User: Which surface does this nanobody cover on its target, a DUF3892 domain-containing protein from Mycobacteriaceae?

Target: MRYQIIARRMSPPASREYTHIAAVQYRSGAVATCTREEMVLLLELGNTAFVQGANHQSEVAVFEVNGVKYLRTHADGYWDDNLLSLPTF

Starting nanobody: QLQLQESGPGLVKPSETLSLTCTVSGGSIFTRLTVYGWIRQPPGKGLEWIGHIFYSGSADYEPSLENRVTISVDTSKNQFSLKLSSVTAADTAVYYCARASYSSTRPHRGQGTLVTVSS

In silico complex, binder last:
Amino acid sequence: MRYQIIARRMSPPASREYTHIAAVQYRSGAVATCTREEMVLLLELGNTAFVQGANHQSEVAVFEVNGVKYLRTHADGYWDDNLLSLPTF
Amino acid sequence: QLQLQESGPGLVKPSETLSLTCTVSGGSIFTRLTVYGWIRQPPGKGLEWIGHIFYSGSADYEPSLENRVTISVDTSKNQFSLKLSSVTAADTAVYYCARASYSSTRPHRGQGTLVTVSS
């Protein structure tokens, strides 16, 4: 499935680092919430996810550092981290 | 090693319920940070996601199928299942079960089973 990510939860709440994204709200119909780890599982299962910008979509990808898997977005060959542009919840 | 095997009828009549089971061997279905899914490929088309269920029991479905589909888990048999009601010829496809785990380096997918909807 193709999910739109619509909100982010940070831990700590005030963080602006992609490594501190703890959970997301997503939809392909009804809105659902999952942890970062669960969204990684959905992407690894073969689903896709995106963040909608004004004029383009940024694709969500799994980014692994030292065995820990994180969520980042990219567009046009560059990391843009547009998950950090989403509302918090 | 962990393996997934689809089972169920290969022929289903229109308006009836398509029912498939995926048997997990070489690992427990009640594993933390794990997700199970069903995918299908209609003849001559790409893969279409049906839905998923997390180890926690939380499930979500493709919106166009949501009213006809249920994914469930039977922990006593190490299985998860798909029920798709009110089938039509458009539901003819190869059906795959799939699993991803946070501790695994790659997802697992069954070999697929053809289900034909025909009178």
């Amino acid at each position: 499935m193709r999910y739109q990510i619509i909100a982010r939860r940070m831990s700590p709440p005030a963080s602006r680092e992609y490594t501190h994204i703890a959970a997301v709200q997503y939809r392909s119909g009804a809105v659902a919430t999952c942890t970062r780890e669960e969204m990684v599982l959905l992407l690894e299962l073969g689903n896709t996810a995106f963040v909608q910008g004004a004029n383009h979509q940024s694709e969500v990808a799994v980014f692994e550092v030292n065995g820990v898997k994180y969520l980042r977005t990219h567009a046009d060959g560059y990391w843009d981290d547009n998950l950090l542009s989403l509302p918090t919840f | 090693q962990l393996q997934l095997q689809e089972s169920g009828p290969g022929l289903v009549k229109p308006s009836e319920t398509l029912s498939l089971t995926c048997t997990v061997s070489g690992g427990s279905i009640f594993t933390r940070l794990t997700v199970y899914g069903w995918i299908r490929q209609p003849p001559g088309k790409g893969l279409e996601w049906i839905g998923h269920i997390f180890y926690s029991g939380s499930a979500d479905y493709e919106p166009s199928l949501e009213n006809r589909v249920t994914i469930s888990v039977d922990t006593s048999k190490n299985q998860f299942s798909l029920k798709l009601s009110s089938v039509t010829a458009a539901d003819t496809a190869v059906y795959y079960c799939a699993r991803a785990s946070y501790s695994s380096t790659r997802p697992h997918r069954g070999q697929g089973t053809l289900v034909t909807v025909s009178s």

Advisor: It covers a target helix where Leu41, Leu42 and Leu45 form a hydrophobic patch, bordered by Glu37, Glu38 and Glu44. Numbering runs sequentially along each chain, without an antibody scheme. All structures and binding outcomes here are computed, not measured.

User: What do the binder mutations p.Phe54Val and p.Ala100Tyr do?

Advisor: In CDR2, Phe54 rests on target Glu38, Leu41 and Leu42; in CDR3, Ala100 meets target Glu44 and Leu45. The variant ranks far worse, with no reliable pose. Lost aromatic packing or crowding by tyrosine could be responsible.

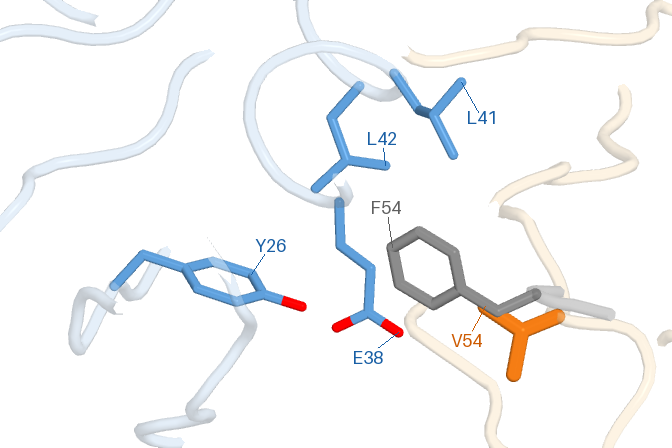
Mutation p.Phe54Val on the earlier pose, old side chain gray and new orange, with target Glu38, Leu41 and Leu42 in blue. Throughout, dashed lines are the polar contacts of just the one model drawn; some don't hold up in repeat predictions, and the text doesn't count them.

User: What about p.Val35Trp with p.Arg99Ile?

Advisor: Val35 in CDR1 sits against target Leu41 and Leu45, and binder Arg99 grazes the latter. Predicted affinity is much lower and the placement uncertain. Tryptophan may not fit against the helix.

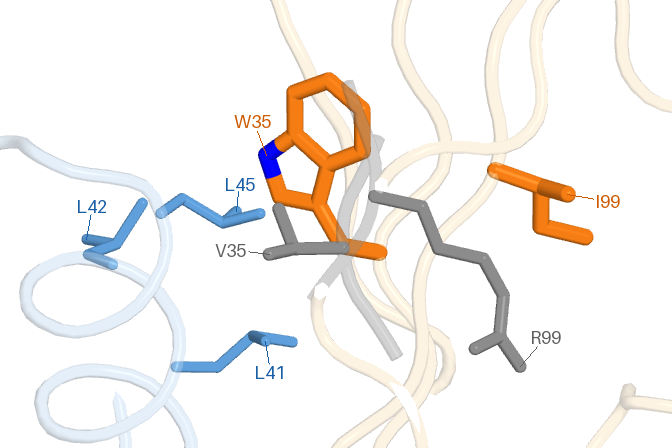
Mutations p.Val35Trp and p.Arg99Ile beside target Leu41, Leu42 and Leu45.

User: And p.Gly37Tyr with p.Phe54Glu?

Advisor: Binder Gly37 just reaches target Leu45, while Phe54 covers target Glu38, Leu41 and Leu42. This ranks far worse, yielding no credible complex. Glutamate probably suits neither the leucines nor their acidic neighbour, and tyrosine adds considerable bulk.

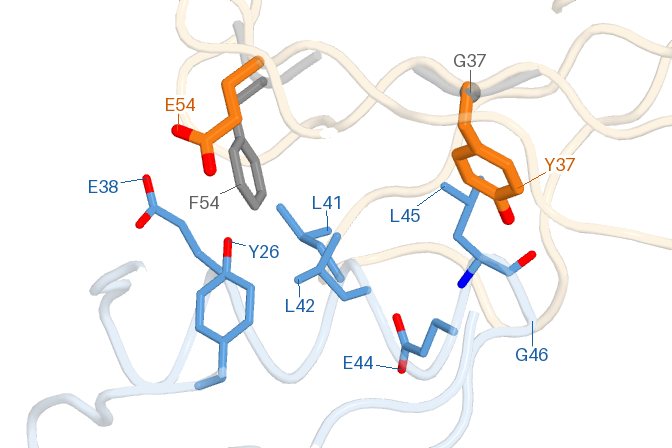
Mutations p.Phe54Glu and p.Gly37Tyr on the earlier pose, near target Glu38, Leu42 and Leu45.

User: How do p.Tyr55His and p.Ala100Trp fare?

Advisor: Binder Tyr55 skims target Glu38, and Ala100 lies against target Glu44 and Leu45. Predicted affinity is far lower, with no dependable pose. A bulky ring at position 100 is again a suspect.

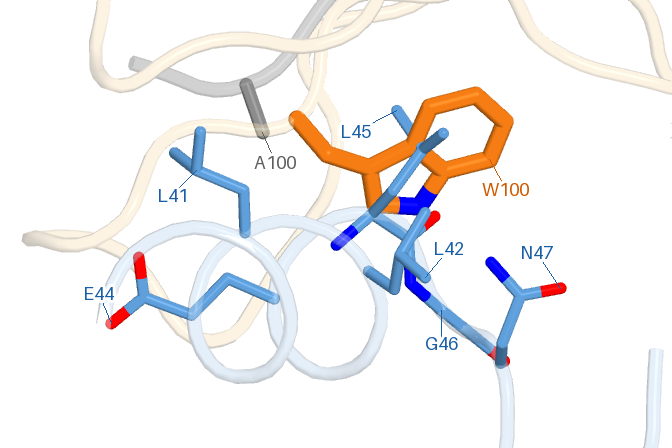
Mutation p.Ala100Trp on the earlier pose, near target Glu44 and Leu45.

User: What happens with p.Phe54His and p.Ser104Asn?

Advisor: Binder Phe54 lies on the target helix, and Ser104 brushes target Lys69. The pair ranks far worse and cannot be placed reliably. Histidine keeps a ring but may be too polar for the leucines.

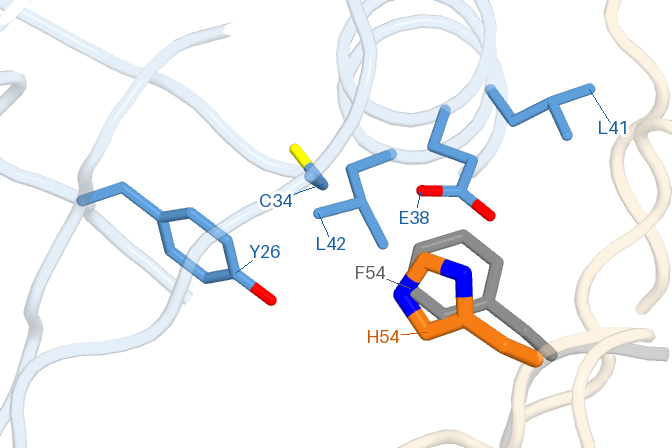
Mutation p.Phe54His on the earlier pose, near target Glu38, Leu41 and Leu42.

User: And p.Phe30Ile, p.Ala100Lys and p.Ser101Asn?

Advisor: Binder Phe30 has no persistent contact, Ala100 meets target Glu44 and Leu45, and Ser101 grazes target Leu41 and Glu44. Predicted affinity is much higher, so this becomes the parent sequence, the base for further mutations.

Lys100 keeps alanine's contacts and adds a salt bridge to target Glu44, despite the like charge of target Lys69 nearby. Binder Pro107 gains packing against target Leu45, and Tyr102 gains target Leu41 while losing a hydrogen bond to Lys69's backbone. Lysine's flexible stem and charged tip plausibly suit this boundary between leucines and acid, though the trial does not isolate it.

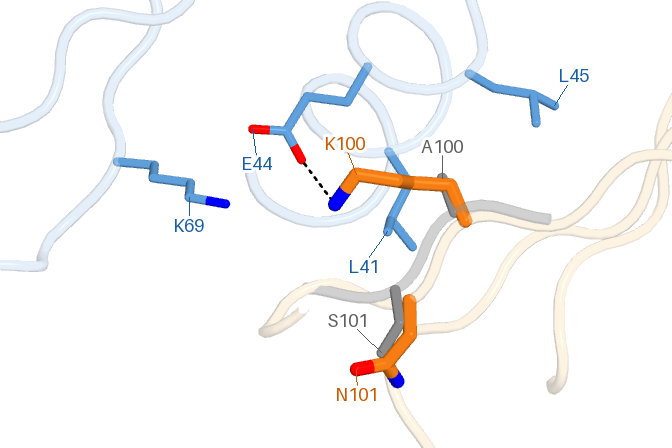
Mutations p.Ala100Lys and p.Ser101Asn beside target Leu41, Glu44, Leu45 and Lys69.

User: What about p.Ser56Ala with p.Asp60Ile?

Advisor: Both CDR2 residues make light contact: Ser56 with target Glu38, and Asp60 with target Met1, Tyr3, Tyr26 and Ser28. The variant ranks far worse. Ile60 settles against target Tyr26, but Ala56 loses contact and binder Trp49 leaves target Gly46. Isoleucine may nudge the framework out of place.

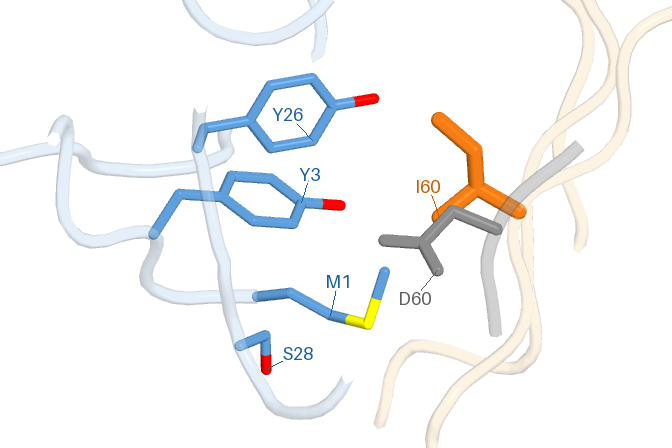
Mutation p.Asp60Ile beside target Met1, Tyr3, Tyr26 and Ser28.

User: And p.Arg32Asp with p.Asp60Gly?

Advisor: Binder Arg32 has no lasting contact, and Asp60 skims that same edge of the target. This ranks better, and both mutations join the parent sequence. Asp32 stays clear, and Gly60 only grazes target Met1. The contacts do not explain the gain, though removing an acid near an acidic target might help.

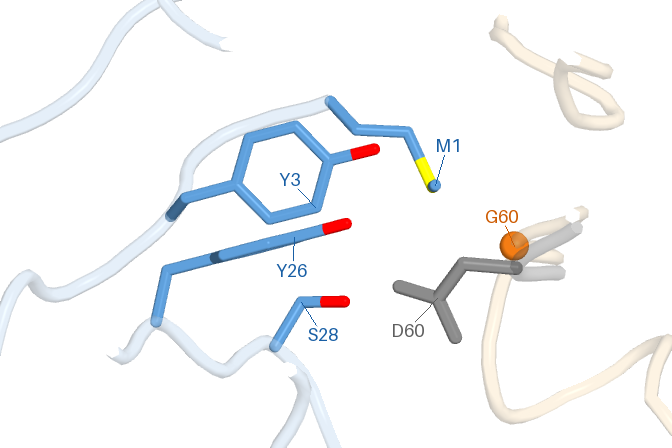
Mutation p.Asp60Gly beside target Met1, Tyr3, Tyr26 and Ser28.

User: What do p.Leu33Trp and p.Pro107Arg do?

Advisor: Binder Leu33 leans on target Glu37, and Pro107 on target Leu45. Predicted affinity is lower. Both contacts persist, and Arg107 even hydrogen-bonds to Leu45's backbone, so the cause is unclear; losing proline's rigidity is one possibility.

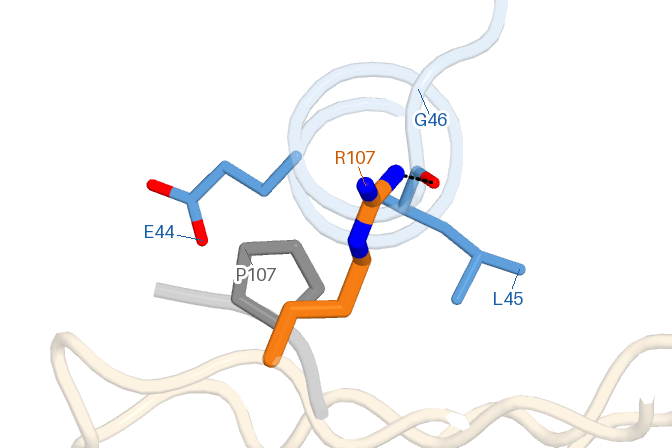
Mutation p.Pro107Arg beside target Glu44, Leu45 and Gly46.

User: How about p.Ile29Val, p.Asp32Arg and p.Lys100Ala?

Advisor: Binder Ile29 and Asp32 lack stable contacts, whereas Lys100 pairs with target Glu44 and lies along Leu45. The trial ranks worse. Ala100 retains only Leu45, and binder Tyr102 trades target Leu41 for its former hydrogen bond. The missing salt bridge is the likeliest cause, although the other mutations may contribute.

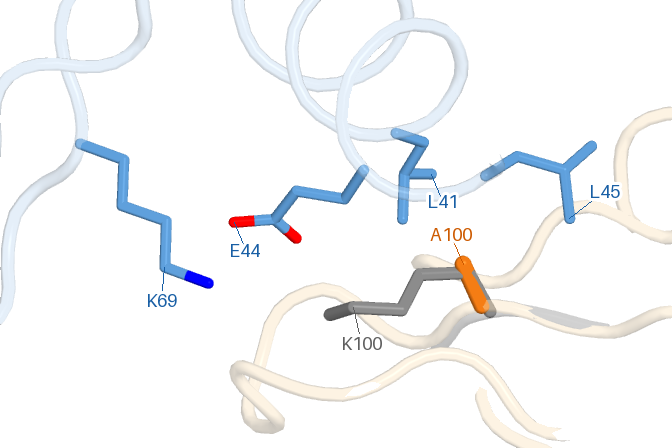
Mutation p.Lys100Ala beside target Glu44, Leu45 and Lys69.

User: And p.Gly37His with p.Tyr102Leu?

Advisor: Binder Gly37 brushes target Leu45; Tyr102 spans target Glu37, Val40, Leu41 and Lys69. Predicted affinity is far lower. The binder shifts, putting Leu102 on target Glu44 and Leu45, while its Trp49 loses target Leu45, Gly46 and Asn47. A side chain at binder position 37 may force that movement.

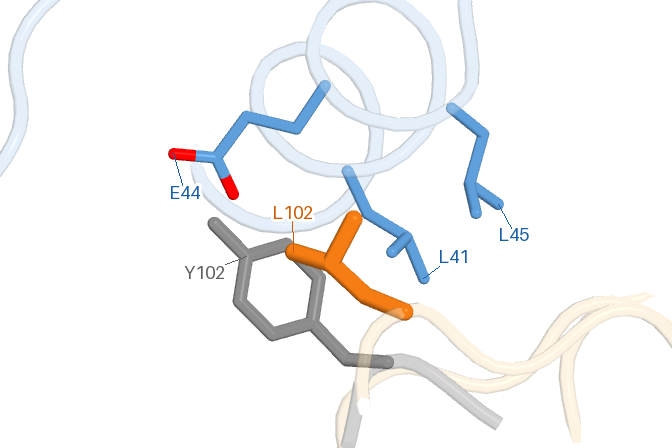
Mutation p.Tyr102Leu, with the old binder overlaid on the new pose, near target Leu41, Glu44 and Leu45.

User: What about p.Arg99Glu with p.Tyr102Asp?

Advisor: Binder Arg99 grazes target Leu45, and Tyr102 has the same broad footprint. The ranking is essentially unchanged, and the parent sequence stays. Asp102 only skims target Leu41, but binder His52 gains target Tyr3 and Tyr26, and binder Val35 gains target Leu42. These contacts may offset the lost ring.

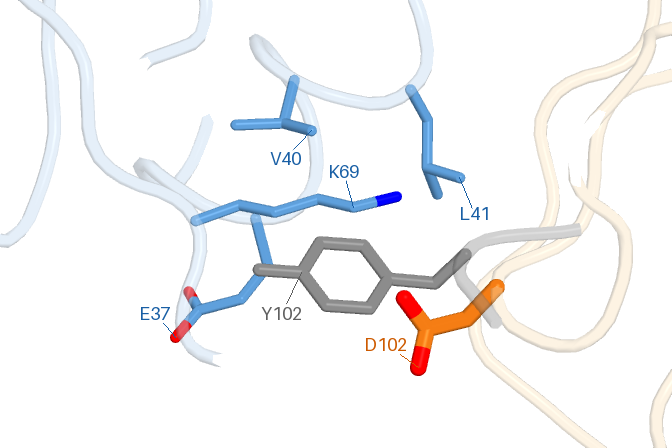
Mutation p.Tyr102Asp beside target Glu37, Val40, Leu41 and Lys69.

User: How do p.Phe54Arg and p.Asn101Ile fare?

Advisor: Binder Phe54 now covers target Glu38 and Leu42, and Asn101 just reaches target Leu41. They rank far worse, without a trustworthy pose. Arginine could in principle pair with Glu38, but probably cannot replace the hydrophobic ring.

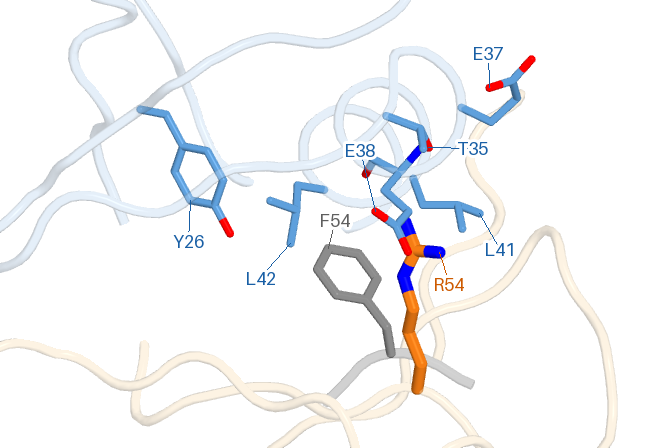
Mutation p.Phe54Arg on the earlier pose, near target Glu38, Leu41 and Leu42.

User: And p.Val35Pro with p.Ala98Trp?

Advisor: Binder Val35 nestles against target Leu41 and Leu45, and binder Ala98 brushes the latter. Predicted affinity is much lower, and no clear pose emerges. Proline may distort the backbone, or tryptophan may crowd the patch.

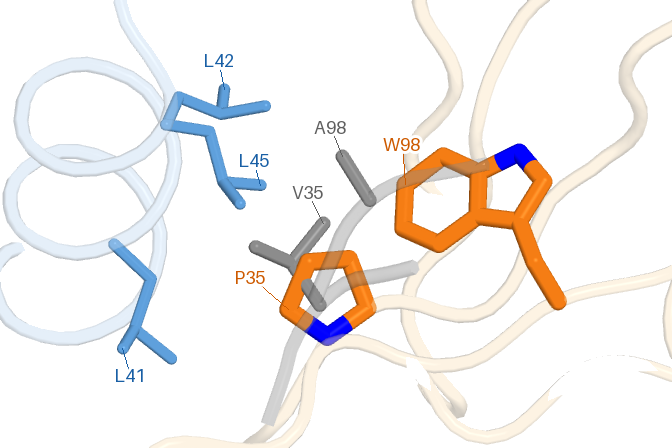
Mutations p.Val35Pro and p.Ala98Trp beside target Leu41, Leu42 and Leu45.

User: What happens with p.Tyr55Arg and p.Ser104Glu?

Advisor: Binder Tyr55 lightly contacts target Glu38 and Leu41, and Ser104 skims target Lys69. Predicted affinity is higher, and both enter the parent sequence. Neither new residue holds a steady contact. Binder His52, however, now lies against target Tyr3 and Tyr26 and hydrogen-bonds to the latter, while binder Tyr102 loses its bond to target Lys69. The benefit may therefore be indirect.

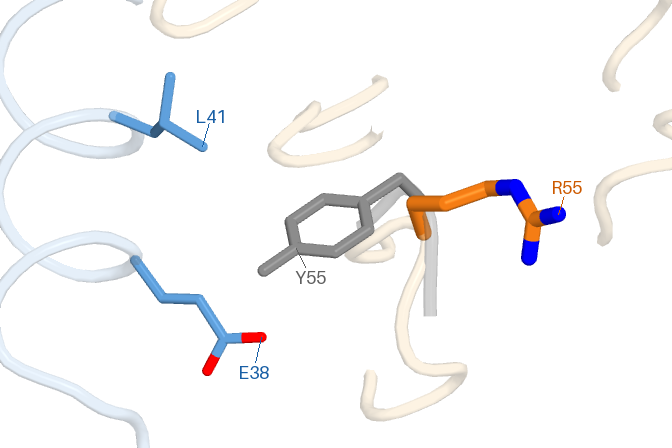
Mutation p.Tyr55Arg beside target Glu38 and Leu41.

User: What about p.Phe54Arg with p.Ser56Gly?

Advisor: Binder Phe54 rests on target Cys34, Glu38 and Leu42, and binder Ser56 hydrogen-bonds to that glutamate. The variant ranks far worse, with its placement unresolved. Every trial replacing Phe54 shares this fate, which implicates the ring, though none changes it alone.

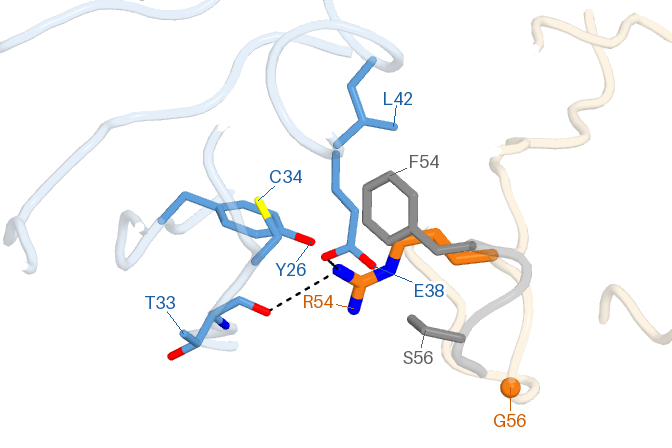
Mutations p.Phe54Arg and p.Ser56Gly beside target Cys34, Glu38 and Leu42.

User: And p.Thr34Trp, p.His52Val and p.Pro107Ile?

Advisor: Binder Thr34 grazes target Leu41, and Pro107 meets target Leu45. Binder His52 hydrogen-bonds to target Tyr3 and Tyr26 and touches Leu42. Predicted affinity is far lower, with no convincing complex. Valine's side chain cannot form those bonds, which may matter, as may the added bulk elsewhere.

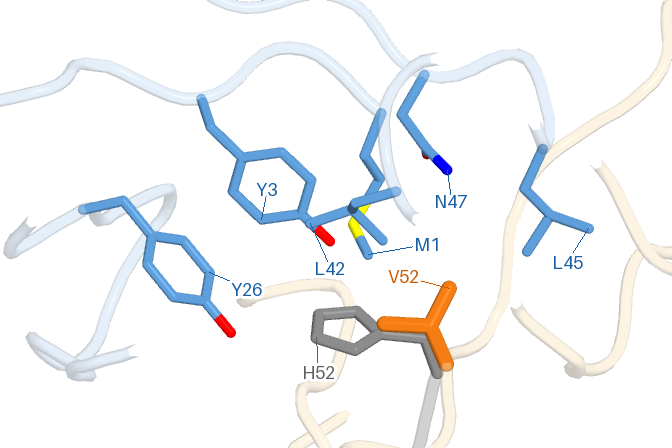
Mutation p.His52Val on the earlier pose, near target Tyr3, Tyr26 and Leu42.

User: What do p.Leu33Arg and p.Lys100Met do?

Advisor: Binder Leu33 touches target Glu37, while Lys100 lies on target Leu41 and pairs with Glu44. This ranks far worse. Arg33 forms a salt bridge with target Glu37, but Met100 offers packing without charge, and binder Ser56 loses its bond to target Glu38. The new bridge apparently cannot make up for these losses.

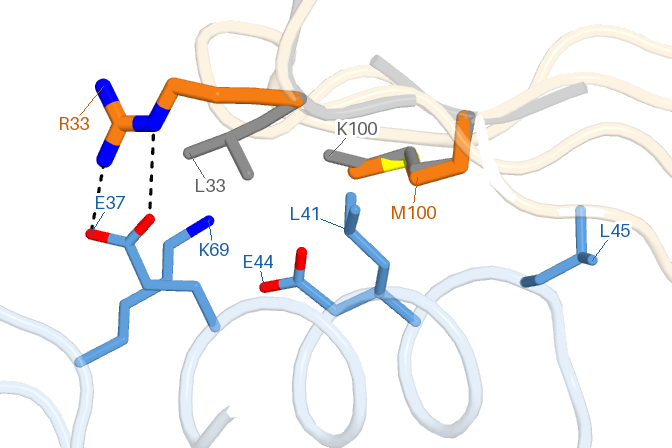
Mutations p.Lys100Met and p.Leu33Arg beside target Glu37, Leu41, Glu44 and Leu45.

User: Which design ranks best overall, and what does this target want?

Advisor: The best carries p.Phe30Ile, p.Arg32Asp, p.Tyr55Arg, p.Asp60Gly, p.Ala100Lys, p.Ser101Asn and p.Ser104Glu. It ranks far better than the start, with a confidently predicted interface.

Final nanobody: QLQLQESGPGLVKPSETLSLTCTVSGGSIITDLTVYGWIRQPPGKGLEWIGHIFRSGSAGYEPSLENRVTISVDTSKNQFSLKLSSVTAADTAVYYCARKNYSETRPHRGQGTLVTVSS

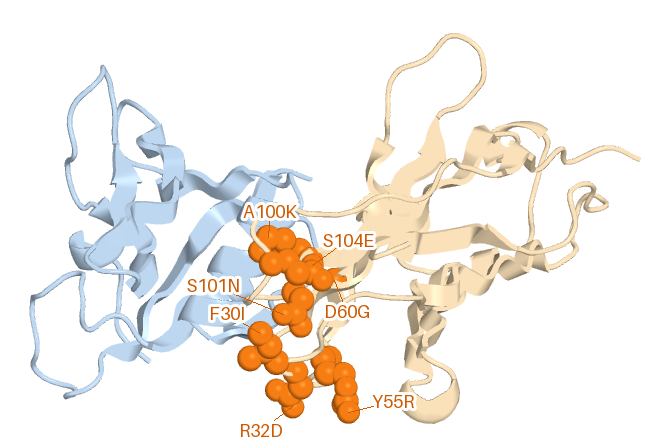
The final complex, with the target pale blue, the binder pale orange and side chains that differ from the start as orange spheres.

The predictions favor hydrophobic cover for the target's leucines, supplied by the binder's compact Val35 and Pro107 and aromatic Trp49 and Phe54. Around that core they favor matched polar partners: binder Lys100 for target Glu44, Ser56 for target Glu38, and His52 for target Tyr3 and Tyr26. Glycine appears to suit binder position 60, and Tyr102 seems replaceable despite its broad contacts.

Because the mutations come in groups, the cautions are inferences: avoid replacing the binder's Phe54, removing its charge at position 100, or putting large rings at its positions 35, 37, 98 and 100.